Antibody mutations against a fibronectin type-III domain

The target is the fibronectin type-III domain of human fibronectin type 3 and ankyrin repeat domains protein 1.

Target sequence: PPSKPHPPVVGKVTHHSIELYWDLEKKAKRQGPQEQWFRFSIEEEDPKMHTYGIIYTGYATKHVVEGLEPRTLYRFRLKVTSPSGECEYSPLVSVSTTREP

Starting antibody Fv, numbered sequentially along each chain: VH: QVQLQQSGPGLVKPSQTLSLTCGISGDSVSKDYTIWNWLRQSPSRGLEWLGRTYYYEKWDNDYAVSMKSRITINPDTSRNQFSLQLNSVTPEDTAVYYCARISPKEPEYIYVGMDVWGRGTLVTVSS VL: QSVLTQPPSASGTPGQRVTISCSGSSSFIVRNDINWYQQVPGKPPKLLIYYNDQRASGVSDRFSGSKSGTSASLAISGLQSEDEADYYCEALDRRLYVWVFGGGTKLTVL

Folding the sequences together gives this model.
């Protein structure tokens, strides 16, 4: 399985969006031809049940999570998936949206 | 092997209360991260989620918006079951009713959908 | 509230590949995982696909799921007569914390 990734880093936060990026994973996970690249997924924790759902999957190392509620705490983790399909998860990052302008 | 056994009357008169029970074997109604659901299915409405009960630090419930005024779902830890009560029924409530479990995959706690279902109970609302 | 929209029917002949779509707004489809269920007449639904593209335990690799843009798809390869059933997509609406099902697709094997 892949090594445990670092949690995504929080960028710009608004009342309805949260920017996440994980550029630290880029060098180790994007070597060689594209069929050898790892896939990244951002997963969001359900605050009531503490289960996870996918917000983003792809090869980018940045994503803006949109459609969020103001003044609300969200928790995310990064999933990395090897070309052979093995996966590993980062620790959670917690971040709150701002109040409405 | 988790199994859900539904019971309750199949005929209910209009304006009365529909009551069903879902017994659980091979799992516990109070298991963390596990969600116990009621759904129904009719030819005109398809498959509808009605509500859930779950335990995480405390018991809590969520209900479909259309059902909130009439529905109650109760766990019973001593009998290892959970129930549905739907008040003030009309013929539009005629449907096959299902109970179903959501349990995430451990240890990652990934959502996997409704992985165990009861066999269904046809409830007809008629005079 | 057809947040998730499916064609009401689909058909194919044995051996063919059939796909069933599940559409919604781009924001809903991107934000939420899609599950798929098979319902054989007279029986409760059975989970086929979860987490967009993961097969549930015991499900044949002839079934596959995918998600992109404004839609998700269930594909059935090597169609067999026992695949004749109703198929439903489902998601937990993460904004409202309610479960939403598509209207279902009746698959006929000709």
């Amino acid at each position: 399985p892949p090594s445990k990734p670092h949690p995504p880093v929080v960028g710009k936060v608004t009342h309805h969006s949260i920017e996440l990026y994980w550029d630290l994973e880029k060098k180790a996970k994007r070597q060689g031809p594209q069929e050898q690249w790892f896939r990244f997924s951002i997963e969001e924790e359900d605050p009531k049940m503490h289960t996870y759902g996918i917000i983003y999957t792809g090869y980018a190392t940045k994503h803006v999570v949109e459609g969020l509620e103001p003044r609300t705490l969200y928790r995310f983790r990064l999933k990395v998936t090897s070309p052979s399909g093995e996966c590993e998860y980062s620790p959670l990052v917690s971040v709150s949206t701002t109040r409405e302008p | 092997q988790v199994q859900l056994q539904q019971s309750g009357p199949g005929l209910v008169k209009p304006s009365q209360t529909l009551s069903l029970t879902c017994g659980i074997s091979g799992d516990s109604v109070s298991k963390d991260y596990t969600i116990w659901n009621w759904l129904r299915q009719s030819p005109s409405r398809g498959l509808e989620w009605l509500g859930r009960t779950y335990y995480y630090e405390k018991w809590d419930n969520d209900y479909a918006v259309s059902m909130k005024s009439r529905i109650t779902i109760n766990p019973d830890t001593s009998r290892n079951q959970f129930s549905l009560q739907l008040n003030s029924v009309t013929p539009e409530d005629t449907a096959v009713y299902y109970c179903a479990r959501i349990s995430p995959k451990e240890p990652e706690y990934i959502y996997v959908g409704m992985d165990v279902w009861g066999r269904g109970t046809l409830v007809t609302v008629s005079s | 509230q057809s947040v998730l929209t499916q064609p009401p029917s689909a058909s194919g002949t044995p051996g063919q590949r059939v796909t069933i779509s599940c559409s919604g707004s781009s924001s809903f489809i991107v934000r939420n995982d899609i599950n798929w269920y098979q319902q054989v007449p007279g029986k409760p639904p059975k989970l086929l696909i979860y987490y967009n593209d993961q097969r549930a335990s015991g499900v044949s690799d002839r079934f596959s799921g995918s998600k992109s843009g404004t839609s998700a798809s269930l594909a059935i390869s090597g169609l067999q007569s026992e695949d004749e059933a109703d198929y439903y997509c489902e998601a937990l609406d993460r904004r409202l914390y309610v479960w939403v099902f598509g209207g279902g697709t009746k698959l006929t094997v000709l």

All structures and effects on binding are computed rather than measured, and reflect how a structure prediction model judges the interface.

Problem 1. The starting design, the first reference, has no reliable pose from which to read contacts. What does aspartate in place of heavy-chain Ile110, in CDR-H3, do?

Solution. It ranks lower and is dropped. The pose remains uncertain, so contacts offer no explanation.

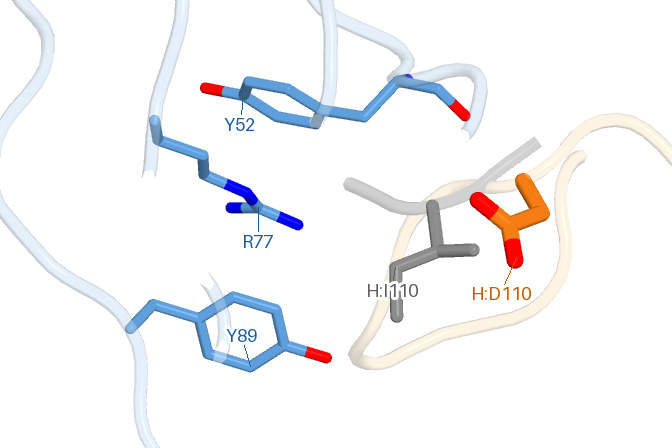
Aspartate in place of heavy-chain Ile110 (old side chain gray, new orange), with target Tyr52, Arg77 and Tyr89 (blue). Only one of the repeated predictions is pictured each time, with dashes for its possible hydrogen bonds; the text goes by what most predictions agree on, which may be fewer bonds.

Problem 2. With contacts still undefined, how does aspartate in place of heavy-chain Glu108, also in CDR-H3, fare?

Solution. It is predicted to stabilize the complex and becomes the reference. Asp108 hydrogen-bonds through its backbone to target Arg77, and both packs against and hydrogen-bonds to target Tyr89. The shorter side chain may fit these strands better while preserving the charge.

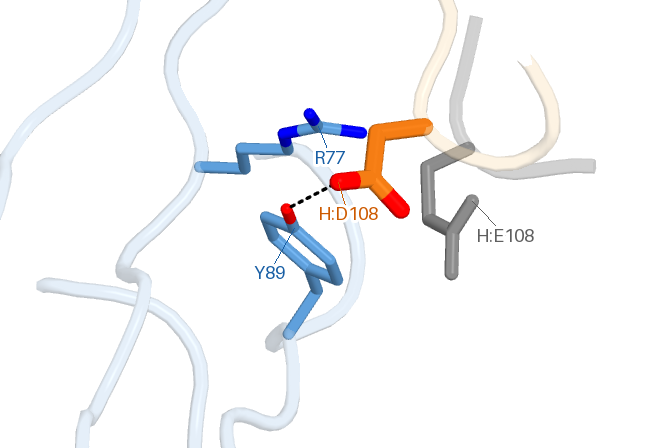
Aspartate in place of heavy-chain Glu108, with target Arg77 and Tyr89.

Problem 3. Heavy-chain Tyr56, in CDR-H2, rests against target His50. What happens with aspartate in its place?

Solution. The variant scores below the reference and has no dependable pose. A small acid probably cannot replace a ring against His50.

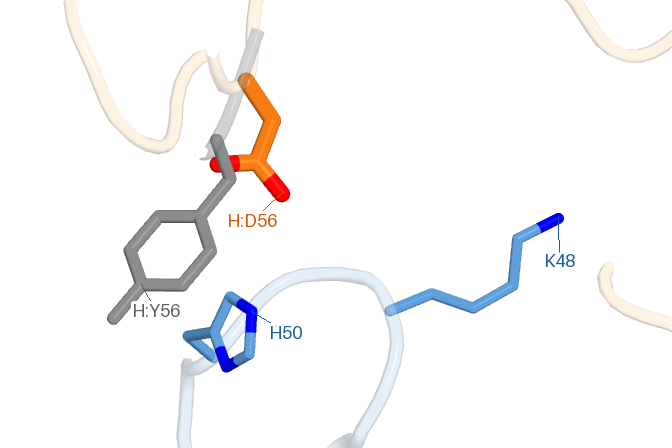
Aspartate in place of heavy-chain Tyr56, with target Lys48 and His50.

Problem 4. What about neutral asparagine in place of heavy-chain Tyr56, at the same contact with target His50?

Solution. It too ranks lower, with an unresolved pose, so tyrosine stays. Losing the ring seems a likelier cause than charge alone.

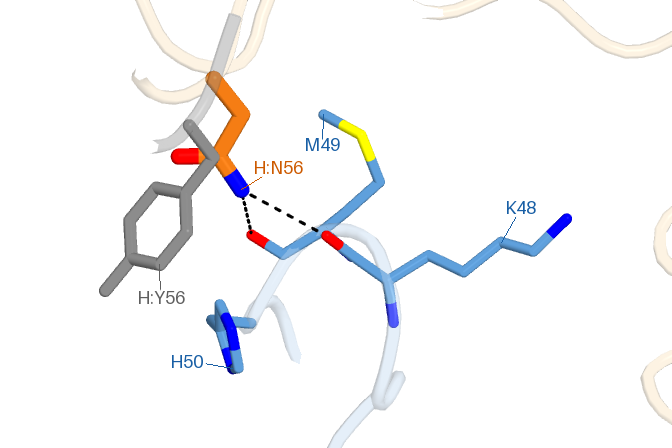
Asparagine in place of heavy-chain Tyr56, with target Lys48, Met49 and His50.

Problem 5. Heavy-chain Tyr33, in CDR-H1, also lies against target His50. How does serine in its place compare?

Solution. By the model, this variant is less likely to bind. Its placement is uncertain, perhaps because serine is too short to supply tyrosine's packing.

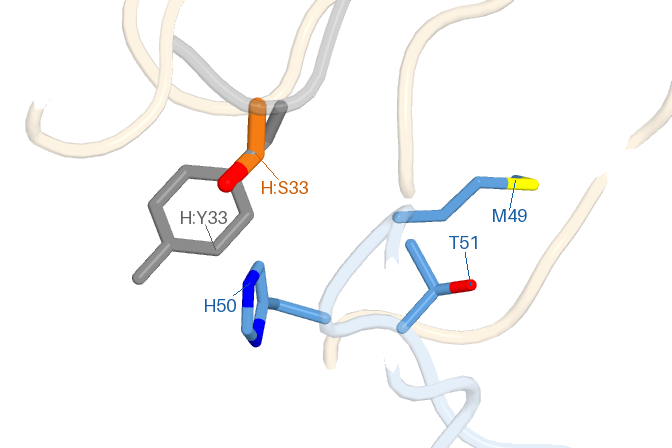
Serine in place of heavy-chain Tyr33, with target Met49, His50 and Thr51.

Problem 6. What follows from valine in place of heavy-chain Ile35, a CDR-H1 residue touching target Met49?

Solution. The two rank about level, and isoleucine stays. Valine still reaches Met49, suggesting that the extra carbon adds little.

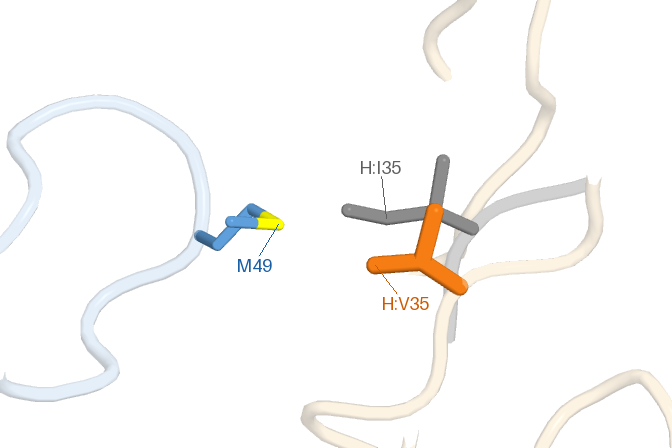
Valine in place of heavy-chain Ile35, with target Met49.

Problem 7. This trial puts arginine in place of heavy-chain Tyr54 (CDR-H2) and histidine in place of heavy-chain Tyr109 (CDR-H3). Tyr54 contacts target Met49, while Tyr109 meets target Tyr52 through packing and a backbone-to-backbone hydrogen bond. What results?

Solution. The pair scores above the reference and is carried forward. Arg54 keeps the packing and hydrogen-bonds to Met49's backbone, while His109 retains only the backbone bond. Heavy-chain Ile110 gains packing against target Tyr52, and heavy-chain Tyr111 loses its backbone bond there. Arginine's long stem and polar tip may suit Met49, but neither mutation is tested alone.

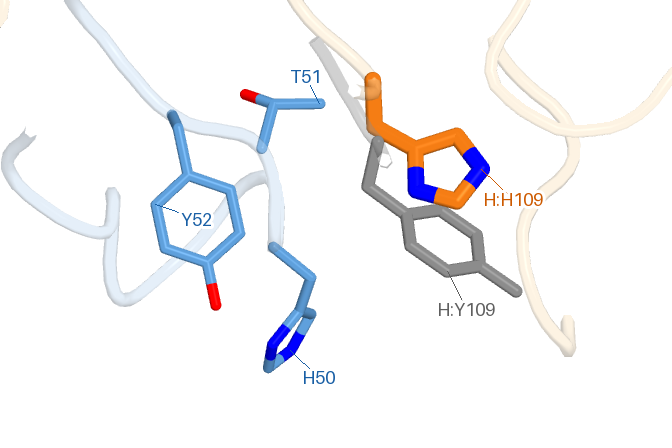
Histidine in place of heavy-chain Tyr109, with target His50, Thr51 and Tyr52.

Problem 8. Heavy-chain Asp60 (CDR-H2) grazes target Lys48, and heavy-chain His109 bonds to the backbone of target Tyr52. What do leucine in place of Asp60 and asparagine in place of His109 do?

Solution. They are predicted to destabilize the complex greatly, and no clear pose emerges. Losing either the acid near lysine or the ring at 109 could be responsible.

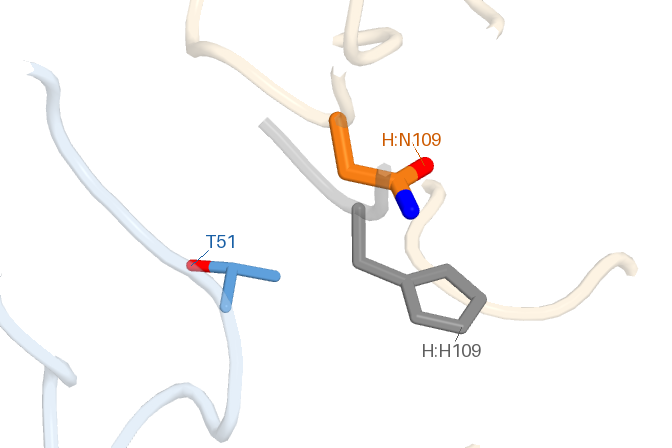
Asparagine in place of heavy-chain His109, with target Thr51.

Problem 9. Heavy-chain Tyr56 contacts target His50, and light-chain Arg94 (CDR-L3) forms a salt bridge with target Glu44. How do isoleucine in place of Tyr56 and glycine in place of Arg94 fare?

Solution. The variant ranks far lower and cannot be reliably placed. Removing the ring, the salt bridge or both plausibly explains this.

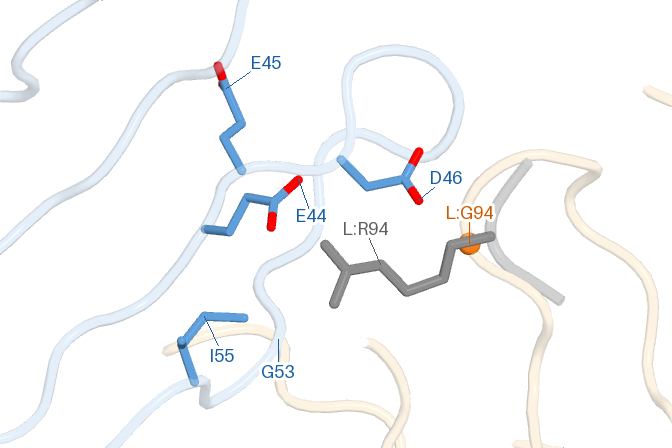
Glycine in place of light-chain Arg94, laid onto the earlier design's pose, with target Glu44, Glu45, Asp46, Gly53 and Ile55.

Problem 10. Light-chain Ser27, in CDR-L1, makes no consistent target contact. What does aspartate in its place do?

Solution. It ranks higher and joins the reference. Asp27 has no lasting contact either, so the effect may be indirect. Heavy-chain Arg54 gains a hydrogen bond to the backbone of target Lys48, and heavy-chain Tyr111 regains its bond with target Tyr52, though some packing on target Met49 and Thr51 goes.

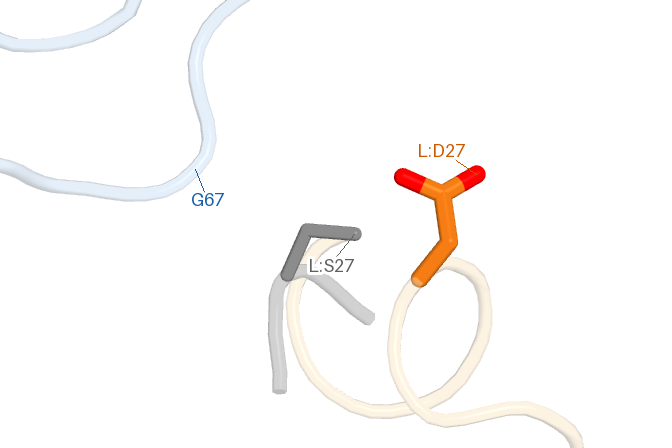
Aspartate in place of light-chain Ser27, with target Gly67.

Problem 11. What about phenylalanine in place of light-chain Leu92, a CDR-L3 residue without a regular target partner?

Solution. It scores below the reference, so leucine stays. Phe92 only brushes target Asp46 and Met49. Light-chain Arg94 loses a salt bridge to target Asp46, while light-chain Arg31 gains one to target Glu44. The larger ring may disturb its neighbours in this pose.

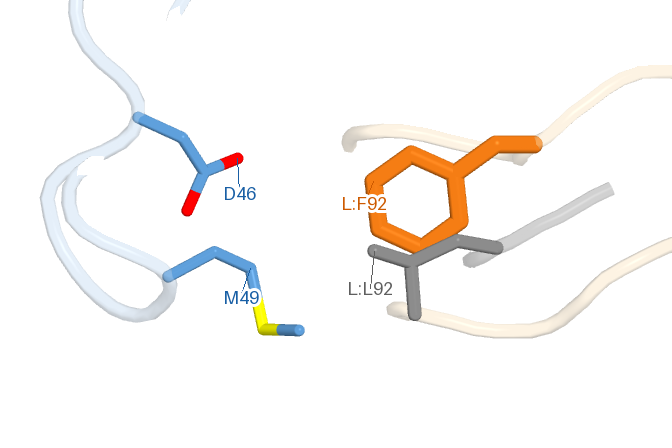
Phenylalanine in place of light-chain Leu92, with target Asp46 and Met49.

Problem 12. Heavy-chain Ile110 now leans on target Tyr52. How does aspartate in its place fare here?

Solution. The model finds it far less likely to bind and gives no settled pose. In this arrangement, a charged group probably substitutes poorly for hydrophobic packing.

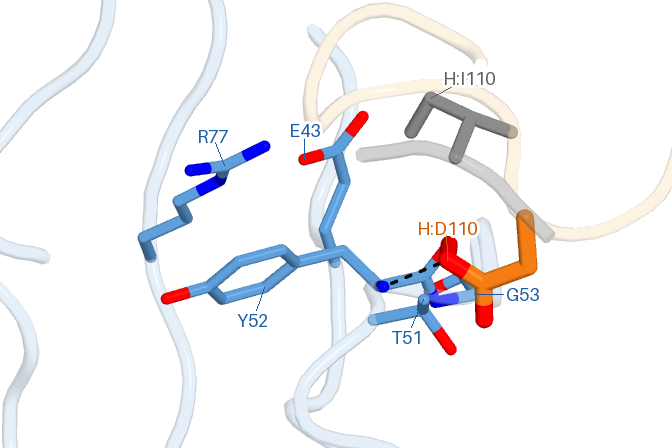
Aspartate in place of heavy-chain Ile110, with target Glu43, Thr51, Tyr52, Gly53 and Arg77.

Problem 13. The heavy chain takes tyrosine in place of Arg52 (CDR-H2, near the like-charged target Lys48), tryptophan in place of Tyr56 (against target His50) and serine in place of Ile110 (against target Tyr52). The light chain takes phenylalanine in place of Tyr51 (CDR-L2, against target Gly53). What results?

Solution. The set ranks far lower, with no trustworthy pose. Disrupted packing is a plausible cause, but no single mutation can be blamed.

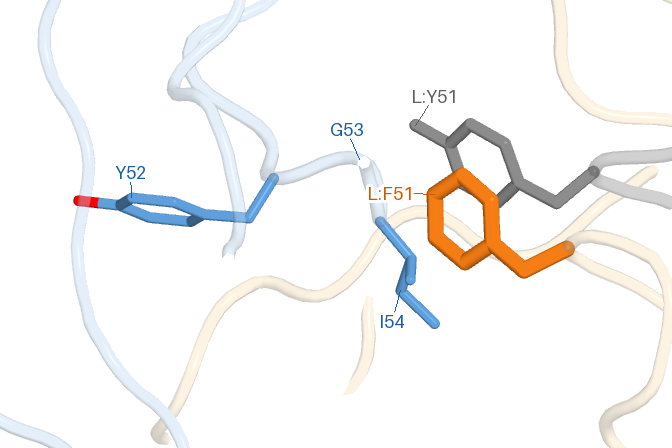
Phenylalanine in place of light-chain Tyr51, with target Tyr52, Gly53 and Ile54.

Problem 14. The heavy chain takes histidine in place of Tyr56, glutamine in place of Glu57 (CDR-H2) and tyrosine in place of Val112 (CDR-H3). The light chain takes proline in place of Ala56 (CDR-L2). Only Tyr56 consistently touches the target, at His50. What results?

Solution. Together they are predicted to stabilize the complex, and all are kept. His56 just grazes His50, and the others make no steady contact. Heavy-chain His109 gains packing with target Tyr52, while heavy-chain Tyr111 trades its backbone bond for packing with target Met49 and Thr51. CDR-H3 may sit better, though the credit cannot be divided.

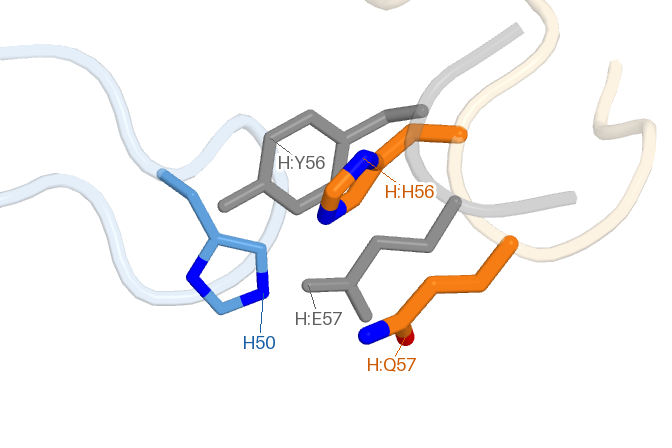
Histidine in place of heavy-chain Tyr56 and glutamine in place of heavy-chain Glu57, with target His50.

Problem 15. In this reference, heavy-chain Ile110 still packs against target Tyr52. What does aspartate in its place do?

Solution. It scores far below the reference and leaves the pose undefined, again probably through lost hydrophobic contact.

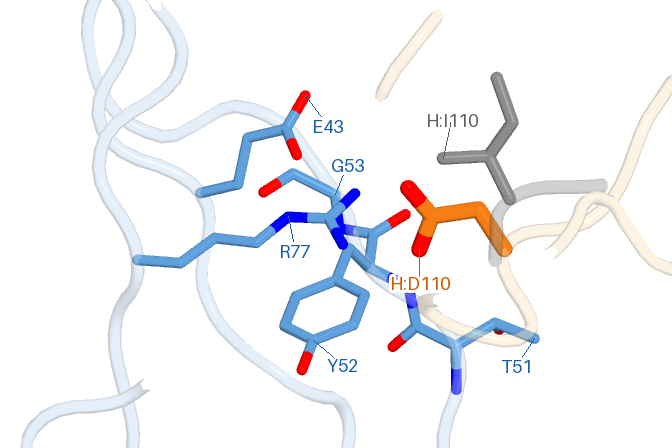
Aspartate in place of heavy-chain Ile110, laid onto the earlier design's pose, with target Glu43, Thr51, Tyr52, Gly53 and Arg77.

Problem 16. This trial combines aspartate in place of heavy-chain Ile110 (against target Tyr52), serine in place of light-chain Asp27 (no regular contact) and phenylalanine in place of light-chain Leu92 (now grazing target Met49). How does it compare?

Solution. It ranks higher and becomes the reference, although each residue fared worse in earlier single comparisons. The pose shifts. Asp110 lightly touches target Tyr52 and Ile54, Ser27 packs against target Gly67, and Phe92 brushes target Asp46. Heavy-chain Asp108 and Tyr33 gain hydrogen bonds to the backbones of target Tyr52 and His50 respectively, while heavy-chain Ile35 leaves target Met49. The new pose may depend less on isoleucine's packing, but the gain belongs to the combination.

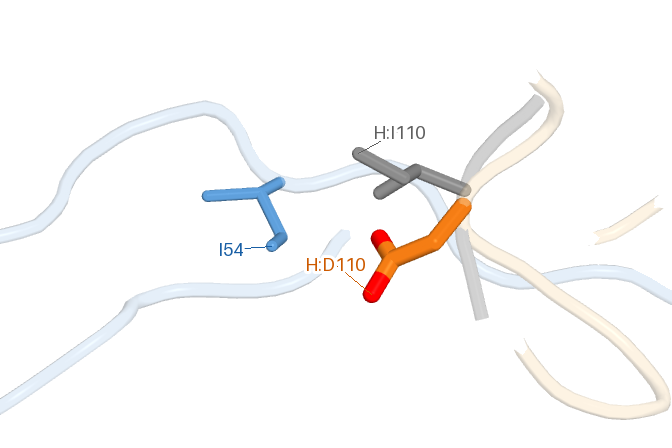
Aspartate in place of heavy-chain Ile110, with the earlier binder laid onto the variant's pose and target Ile54 drawn.

Problem 17. Light-chain Tyr51 now has no persistent target contact. What happens with aspartate in its place?

Solution. The ranking is essentially unchanged, and tyrosine stays. Asp51 also lacks a partner, which probably explains the indifference.

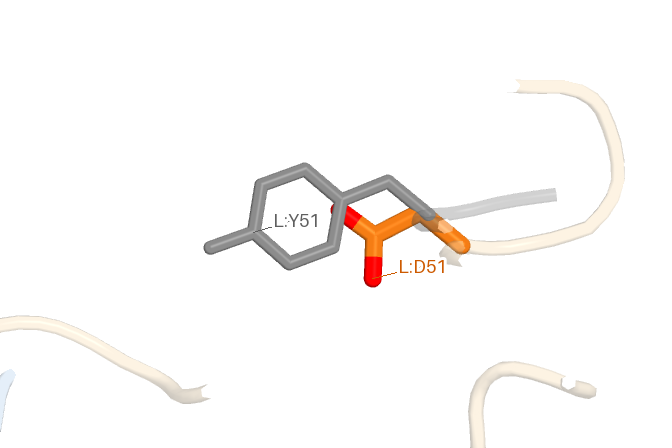
Aspartate in place of light-chain Tyr51, with no target residue close enough to draw.

The best design comes from trial 16 and ranks far higher than the start, with a moderately confident predicted interface. Its sequence is: VH: QVQLQQSGPGLVKPSQTLSLTCGISGDSVSKDYTIWNWLRQSPSRGLEWLGRTRYHQKWDNDYAVSMKSRITINPDTSRNQFSLQLNSVTPEDTAVYYCARISPKEPDHDYYGMDVWGRGTLVTVSS VL: QSVLTQPPSASGTPGQRVTISCSGSSSFIVRNDINWYQQVPGKPPKLLIYYNDQRPSGVSDRFSGSKSGTSASLAISGLQSEDEADYYCEAFDRRLYVWVFGGGTKLTVL

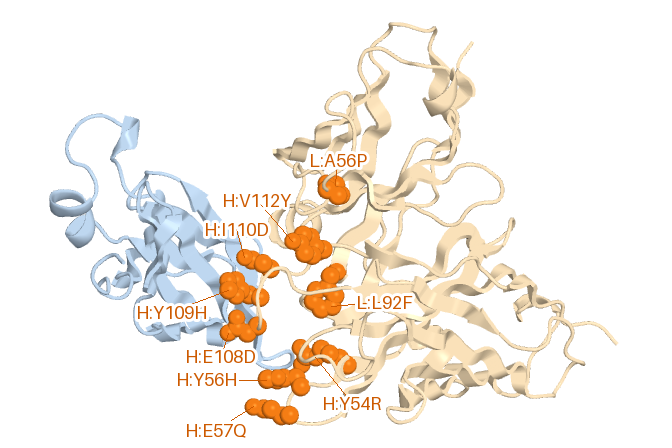
The final complex, with the target pale blue, the binder pale orange and side chains that differ from the start as orange spheres.

The predictions favor a heavy chain that covers the target from Met49 to Tyr52 with packing and backbone hydrogen bonds. Rings at heavy-chain 33, 56, 109 and 111 meet target His50, Thr51 and Tyr52. Heavy-chain Arg54 packs against and bonds to target Met49, and aspartate is preferred to glutamate at heavy-chain 108.

Around this core they favor complementary charges: light-chain Arg31 and Arg94 with target Glu44, light-chain Arg95 with target Glu69, and heavy-chain Asp62 with target Lys48. Light-chain Tyr97 adds packing and a hydrogen bond at target Asp46, while the small light-chain Ser27 and Val30 rest on target Gly67 and Glu66.

They disfavor small polar replacements for the rings at heavy-chain 33 and 56, and possibly the loss of light-chain Arg94. Heavy-chain Asp110 and light-chain Phe92 are each disfavored alone, and rank higher only together with light-chain Ser27, in a shifted pose.